# Substitutions in a nanobody designed against CopC

The target is the copper resistance protein CopC from Alphaproteobacteria.

Target sequence: MNHFLKLLTLVSFGTAVFSQALAHSDIEMTIPDNEAILEEVPETITIHMISKVRLTKVEMQYEDHPIVKIDISEYKKFQKEFTLTIETMGAGIYGIFWRALGQDGHPMNGSFTFTVIE

Starting nanobody, numbered sequentially along the chain: QVQLVESGGGLVQPGGSLRLSCVASGFTVSEYTMNWFRQAPGKEREFVAGVVKKSGVTYYADSVKGRFTVSRDDAKNTVYLQMNSLKPEDTGVYYCKRWDILTRDSLWGQGTQVTVSS

Computed backbone of the complex, before any changes:
Amino acid sequence: MNHFLKLLTLVSFGTAVFSQALAHSDIEMTIPDNEAILEEVPETITIHMISKVRLTKVEMQYEDHPIVKIDISEYKKFQKEFTLTIETMGAGIYGIFWRALGQDGHPMNGSFTFTVIE
Amino acid sequence: QVQLVESGGGLVQPGGSLRLSCVASGFTVSEYTMNWFRQAPGKEREFVAGVVKKSGVTYYADSVKGRFTVSRDDAKNTVYLQMNSLKPEDTGVYYCKRWDILTRDSLWGQGTQVTVSS
Repeated sequence: MNHFLKLLTLVSFGTAVFSQALAHSDIEMTIPDNEAILEEVPETITIHMISKVRLTKVEMQYEDHPIVKIDISEYKKFQKEFTLTIETMGAGIYGIFWRALGQDGHPMNGSFTFTVIE
Repeated sequence: QVQLVESGGGLVQPGGSLRLSCVASGFTVSEYTMNWFRQAPGKEREFVAGVVKKSGVTYYADSVKGRFTVSRDDAKNTVYLQMNSLKPEDTGVYYCKRWDILTRDSLWGQGTQVTVSS
């Protein structure tokens, strides 16, 4: 079964939509992985893009607390990899929301989440 | 029509136990991270416990670790909070919450009163 077919097979039992979302992702990987479950709050997050981009904004939300900006001031060039320091807030759900520009000026955005159980 | 309905609250002596239920209608609980919050008189709502979507991994506020257990029964579309070794400081209205951090869509139940008092 090919990669799309495996994903569609999984989706057909409960989530028939997600294969399209993966096809539109600009993210190659994140650390933590999207929806990861961690025992400690990480000091940093890493975003690895499929292509070179320039980050324009990164925000973090812990549970339903107010959104905070993550400092991206050291990343001013087009590049694929970004490692950012985050504030530790405790056990719960963390959402990371990013915006960027492609080299052709195309705006891009995305998000990922992780949950800390300690 | 989506809703959450809590039940199982009541008056209990210190050291006693209660089991709260949160019955969901209009959506499947296992597709969302589900939380319990509580609010004591004159205080803000505070996080108590959560169960992560899909995986069912649980996490807790420090004040309730070892005493409270959250669980999810997918067949009954219900989330439970087993509260043991109750203390007067556990007194408050307990709320069930569906929170989708990506869409920031909060759904709250009406709450159930828990009173721990001799």

Every structure here is computed, and every effect on binding is judged from those models rather than measured.

## Tyrosine in place of Thr33, alanine in place of Lys54

These substitutions render the binder less potent in the prediction. Beforehand, Thr33 in CDR1 has no consistent partner and Lys54 in CDR2 only grazes the target's Glu35. Afterwards the candidate has no reliable pose, so the contacts cannot explain the loss. The starting design stays.

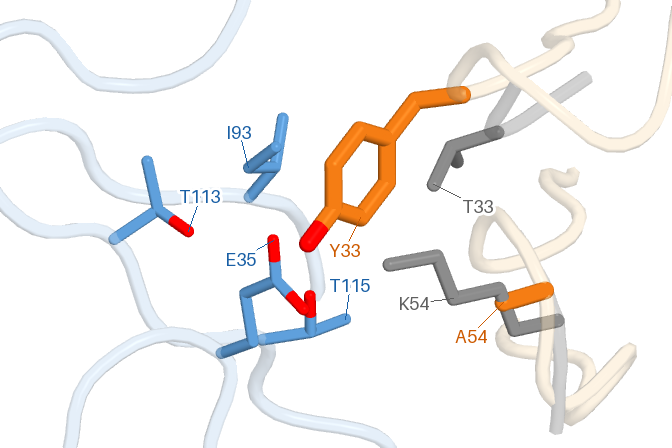
Tyrosine in place of Thr33 and alanine in place of Lys54 near target Glu35, Ile93, Thr113 and Thr115, with old side chains gray, new ones orange and target residues blue. Dashes in these pictures mark polar contacts in a single prediction; the text goes by what most predictions agree on, which may be fewer bonds.

## Histidine in place of Val52, serine in place of Tyr59

Should the binder carry both substitutions, its predicted affinity falls sharply. In the starting CDR2, Val52 rests on target Ile37 and Thr115, while Tyr59 covers target Gly92, Thr115 and Ile117. The candidate cannot be placed with confidence and is dropped. Making both positions more polar may undermine this largely nonpolar patch.

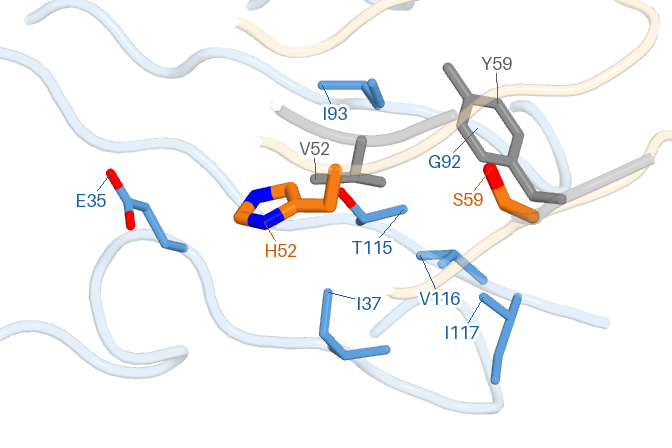
Histidine in place of Val52 and serine in place of Tyr59, near target Ile37, Gly92, Thr115 and Ile117.

## Glutamine in place of Asn35

With glutamine here in CDR1, the binder is expected to bind more strongly. Asn35 only brushes the target's Glu63, whereas Gln35 hydrogen-bonds to it, probably because the extra methylene brings the amide within reach. The binder's Arg104 also gains packing against target Gln61. This becomes the best design so far.

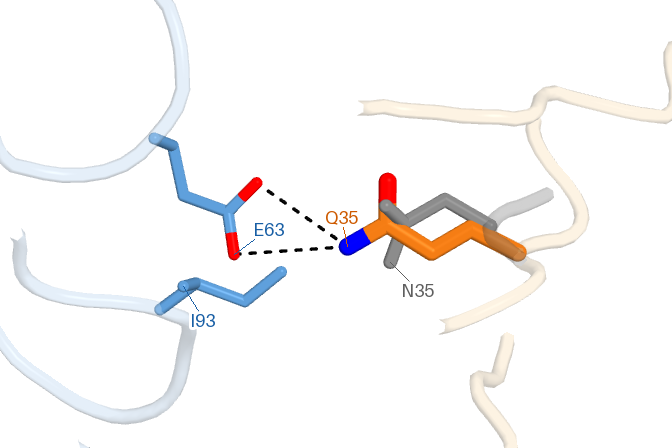
Glutamine in place of Asn35, with target Glu63 and Ile93.

## Arginine in place of Lys53, glycine in place of Val57

Between this candidate and the best design so far, the predictions favor the latter. Arg53 keeps the salt bridge to target Glu35 but loses lysine's packing against it. Val57 lies against target Ile37 and Ile117, while glycine barely reaches Ile117. Lost packing or a more flexible CDR2 could be responsible, and neither substitution is kept.

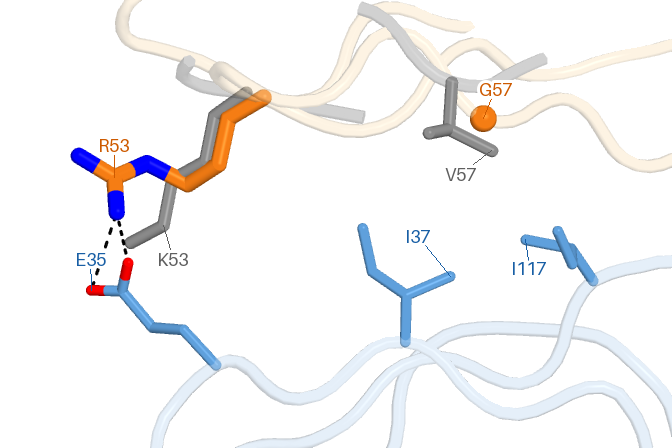
Arginine in place of Lys53 and glycine in place of Val57, with target Glu35, Ile37 and Ile117.

## Threonine in place of Ser55

Threonine leaves the binder's predicted potency about where it was. Its added methyl turns a glancing CDR2 contact with target Ile37 into proper packing, apparently without enough benefit to matter. Ser55 stays.

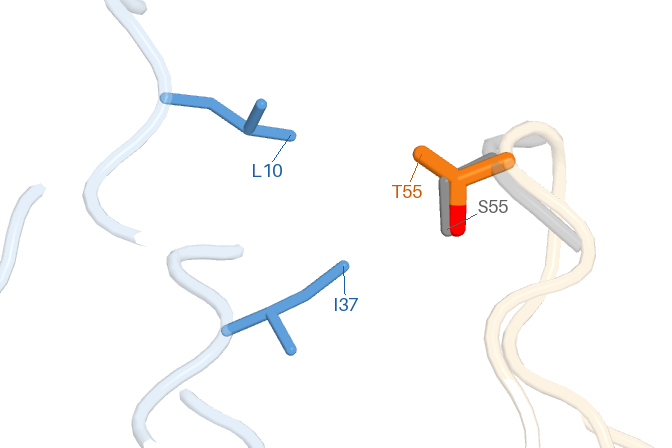
Threonine in place of Ser55, with target Leu10 and Ile37.

## Valine in place of Arg104

Put valine at this CDR3 position and the modelled affinity drops steeply. Arg104 hydrogen-bonds to target Gln61 and lies along both Gln61 and Ile67. The candidate has no dependable pose, but a short, uncharged side chain presumably cannot do the same job. Arginine is retained.

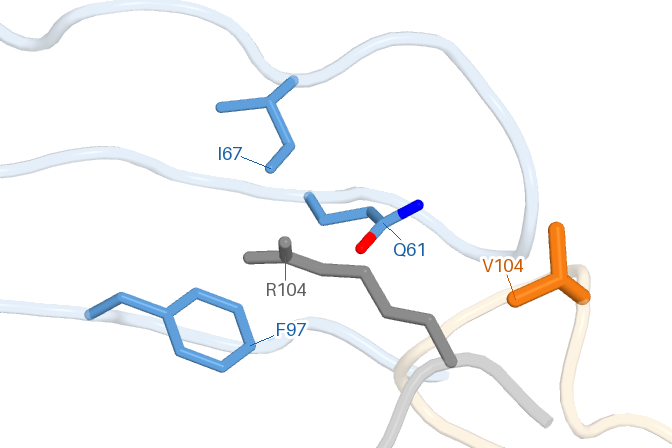
Valine in place of Arg104, laid onto the earlier design's pose beside target Gln61, Ile67 and Phe97.

## Alanine in place of Val57, phenylalanine in place of Trp99

Edited this way, the binder is predicted to hold the target more tightly. Ala57 keeps valine's contact with target Ile37 but gives up Ile117. In CDR3, Phe99 packs against target Glu63 and Asp64 as tryptophan did, and adds target Ile93, although that contact comes and goes in later models. The smaller ring may fit better, but neither substitution is tested alone. Both carry forward.

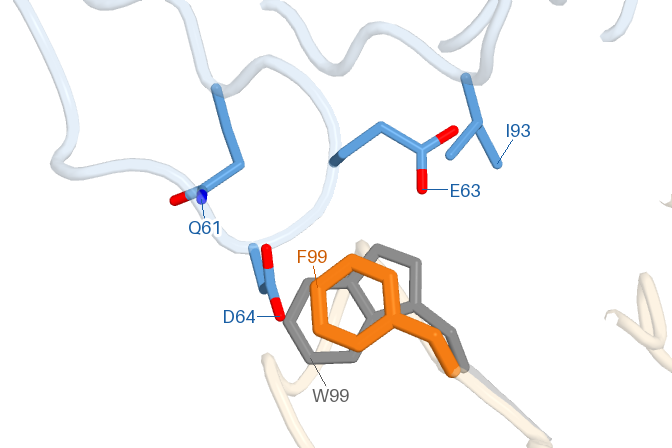
Phenylalanine in place of Trp99, with target Gln61, Glu63, Asp64 and Ile93.

## Lysine in place of Arg104

Neither the lysine candidate nor the best design so far is the clearly better binder in the models. Lysine still packs on target Gln61, though the hydrogen bond disappears, as does the contact between the binder's Ile101 and Gln61. Given the valine result, length or positive charge seems to matter more than that bond. Arg104 stays.

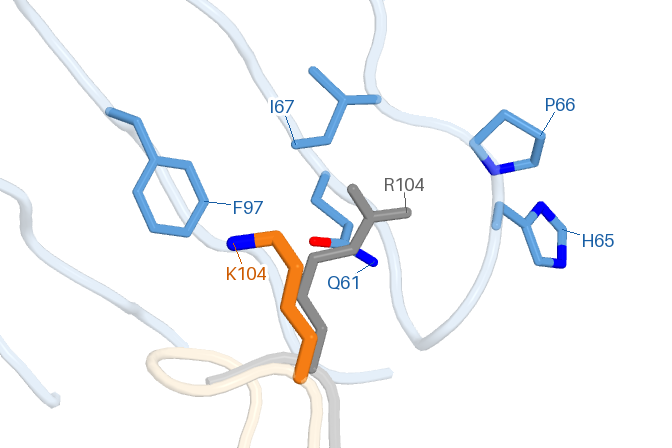
Lysine in place of Arg104, with target Gln61, Ile67 and Phe97.

## Glutamate in place of Ala57, phenylalanine in place of Tyr59

This pair makes the binder less potent by prediction. Glu57 still meets target Ile37, but sets a charge against a hydrophobic side chain. Phe59 keeps target Gly92 and Ile117 and loses Thr115. Either change could account for the decline, and both are discarded.

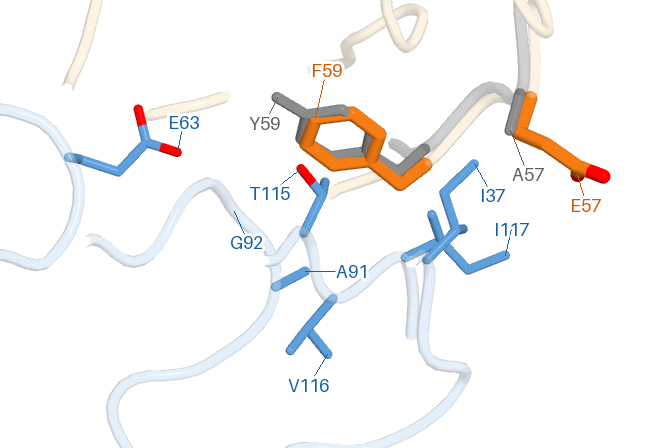
Glutamate in place of Ala57 and phenylalanine in place of Tyr59, near target Ile37, Gly92, Thr115 and Ile117.

## Aspartate in place of Gly56

Should the binder carry aspartate here, its computed affinity rises. Neither residue makes a lasting contact with the target, so the contacts offer no explanation. An effect on the shape of CDR2 is only a guess. Asp56 joins the best design so far.

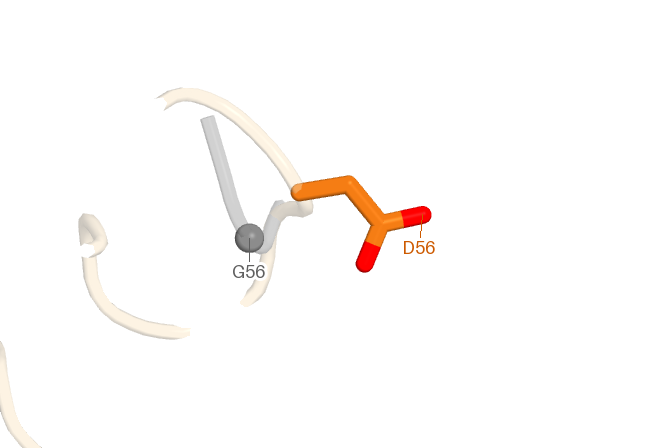
Aspartate in place of Gly56, with no target residue close enough to draw.

## Histidine in place of Val52

With histidine as the only substitution, the binder is expected to bind far more weakly. His52 touches target Ile37 and Thr115 just as valine does, so the list of partners hides the problem. A larger, polar ring probably suits this spot poorly, which may also explain the earlier pairing with Ser59. Valine stays.

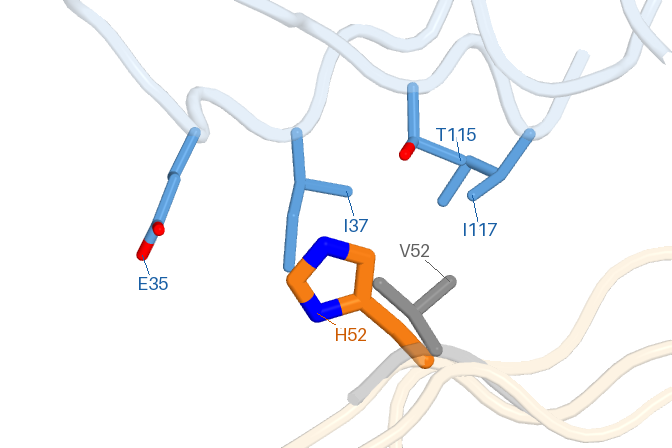
Histidine in place of Val52, with target Glu35, Ile37, Thr115 and Ile117.

## Tyrosine in place of Thr58, isoleucine in place of Leu102

This candidate and the best design so far come out about level in predicted binding. Tyr58 in CDR2 skims target Ile117 as threonine did, and Ile102 in CDR3 takes over leucine's packing on target Thr113. The binder's Phe99 and Arg104 pick up target Ile93 and Phe97 respectively, to no clear advantage. Neither substitution is adopted.

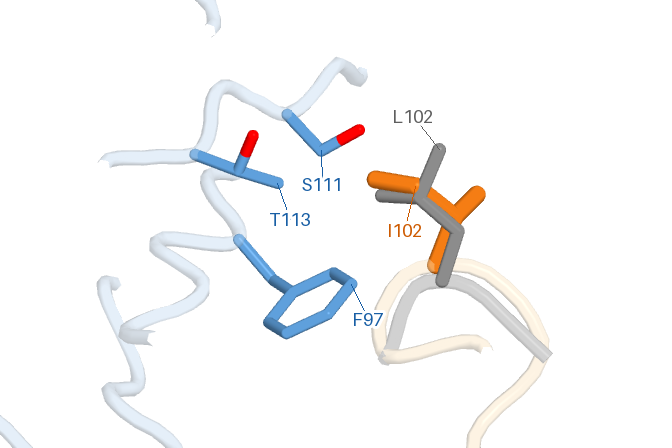
Isoleucine in place of Leu102, with target Phe97, Ser111 and Thr113.

## Asparagine in place of Tyr59

Asparagine lowers the binder's predicted potency. It keeps target Ile117 and forms a hydrogen bond to the backbone of target Glu118, but no longer covers target Gly92. A broad ring can lie close over a glycine, and the new bond apparently does not make up for losing that. Tyr59 remains.

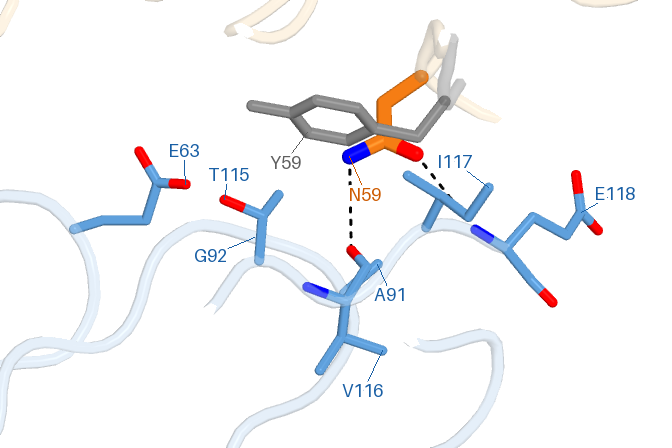
Asparagine in place of Tyr59, with target Gly92, Ile117 and Glu118.

## Leucine in place of Phe99

Give the binder leucine here and its expected affinity falls. Leu99 packs on target Ile93 instead of Glu63 and Asp64. The binder's Ile101 gains target Glu63 but loses Tyr94 and Gly95, and its Ser106 hydrogen-bonds to target Asp64. The ring may therefore help hold the rest of CDR3 in position. Phe99 is kept.

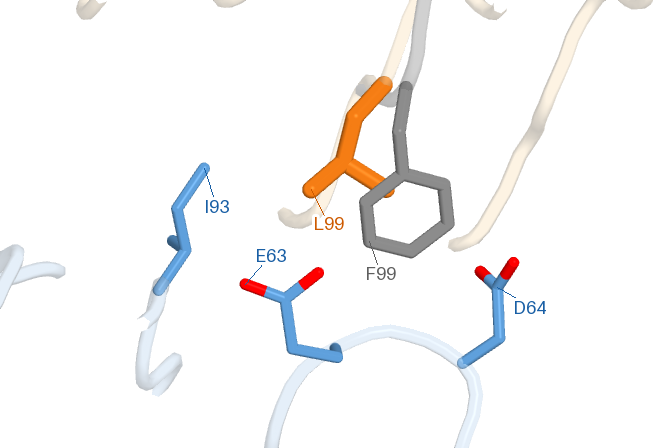
Leucine in place of Phe99, with target Glu63, Asp64 and Ile93.

## Histidine in place of Phe99

With histidine, the binder is predicted to bind less strongly. His99 touches target Glu63 and Ile93 but, like leucine, misses Asp64. Both phenylalanine and tryptophan reach that residue, which suggests the position needs a larger, less polar ring. Phe99 stays.

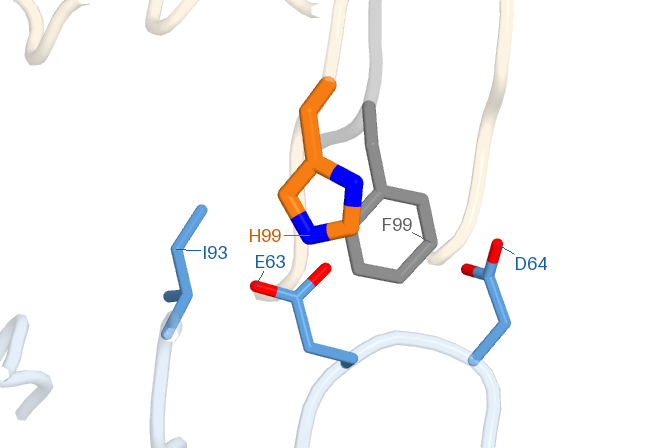
Histidine in place of Phe99, with target Glu63, Asp64 and Ile93.

## Isoleucine in place of Lys97, serine in place of Leu102

Of this candidate and the best design so far, the candidate is the weaker predicted binder. Ile97 in CDR3 forfeits lysine's salt bridge to target Asp64 and finds no other steady partner. Ser102 trades packing on target Thr113 for faint contact with it and target Phe97. The binder's Tyr59 and Phe99 gain target Thr115 and Ile93 respectively, evidently not enough. Both substitutions are dropped.

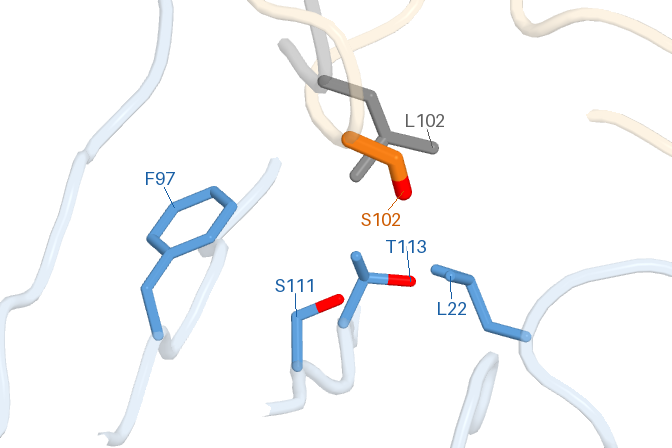
Serine in place of Leu102, with target Phe97, Ser111 and Thr113.

## Valine in place of Leu102

Valine makes the binder neither more nor less potent in the models, although it only grazes target Phe97, Ser111 and Thr113. Leucine's close packing on Thr113 thus seems dispensable. That points toward the lost salt bridge in the previous candidate, though serine was never tested alone. Leu102 stays.

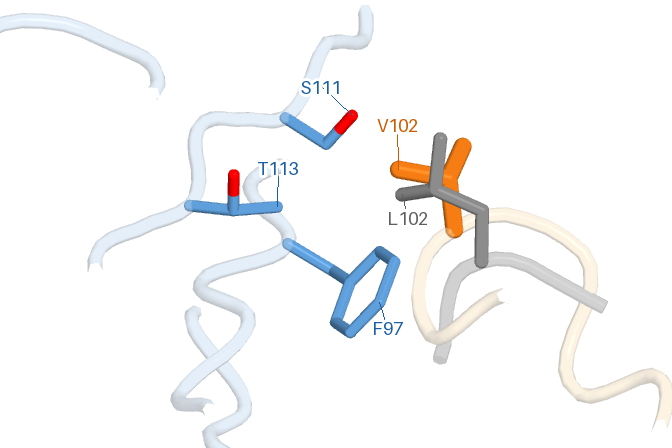
Valine in place of Leu102, with target Phe97, Ser111 and Thr113.

## Arginine in place of Lys53, lysine in place of Arg104

Should the binder carry both swaps, its predicted affinity holds roughly steady. Arg53 keeps the salt bridge to target Glu35 without lysine's packing, while the binder's Lys54 loses its own bridge there. Lys104 packs on target Gln61 and Phe97 without the hydrogen bond, and the binder's Ile101 gains target Glu63. Arg53 looks tolerable, making Gly57 the likelier cause of the earlier decline. Neither swap is kept.

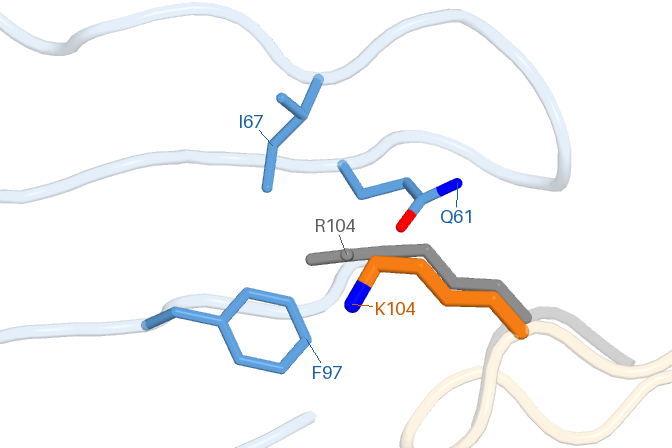
Lysine in place of Arg104, with target Gln61, Ile67 and Phe97.

## The overall best design

The best design has glutamine in place of Asn35, aspartate in place of Gly56, alanine in place of Val57 and phenylalanine in place of Trp99. It is predicted to bind far better than the starting nanobody, with a confidently modelled interface.

Final sequence: QVQLVESGGGLVQPGGSLRLSCVASGFTVSEYTMQWFRQAPGKEREFVAGVVKKSDATYYADSVKGRFTVSRDDAKNTVYLQMNSLKPEDTGVYYCKRFDILTRDSLWGQGTQVTVSS

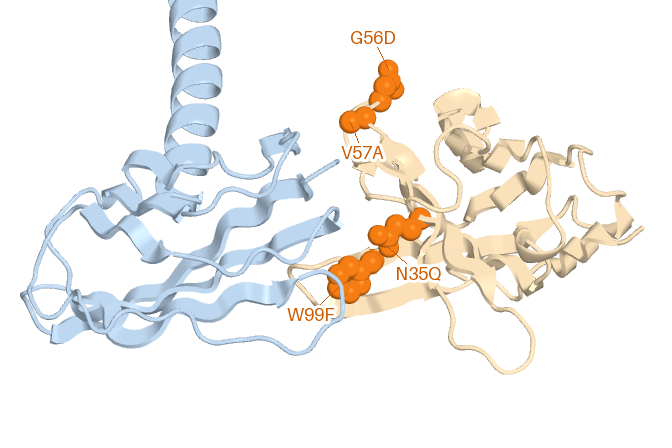
The whole final complex, with the target pale blue, the binder pale orange and the side chains that differ from the start as orange spheres.

## What this target wants from a binder

The predictions favor nonpolar packing on the target's strands. In CDR2, that means compact Val52 against target Ile37 and Thr115, small Ala57 against Ile37, and aromatic Tyr59 over target Gly92 and Ile117. In CDR3, Ile101 spans target Gln61, Ile93 to Gly95 and Thr113, though it was never varied. Binder position 102 accepts leucine, isoleucine or valine.

Around this patch, the models favor partners for the target's acidic loops. The binder's Gln35 hydrogen-bonds to target Glu63, and its Phe99 lies against Glu63 and Asp64. Binder Lys97 pairs with target Asp64, Lys53 and Lys54 with target Glu35, and the untested framework Lys65 with target Glu118. Binder position 104 suits a long, basic side chain beside target Gln61, and Asp56 helps for reasons the contacts do not reveal.

The predictions argue most strongly against histidine at binder position 52 and valine at 104. They also disfavor asparagine at 59 and leucine or histidine at 99. Glycine or glutamate at 57 and removal of Lys97 are suspect, but appear only alongside other substitutions.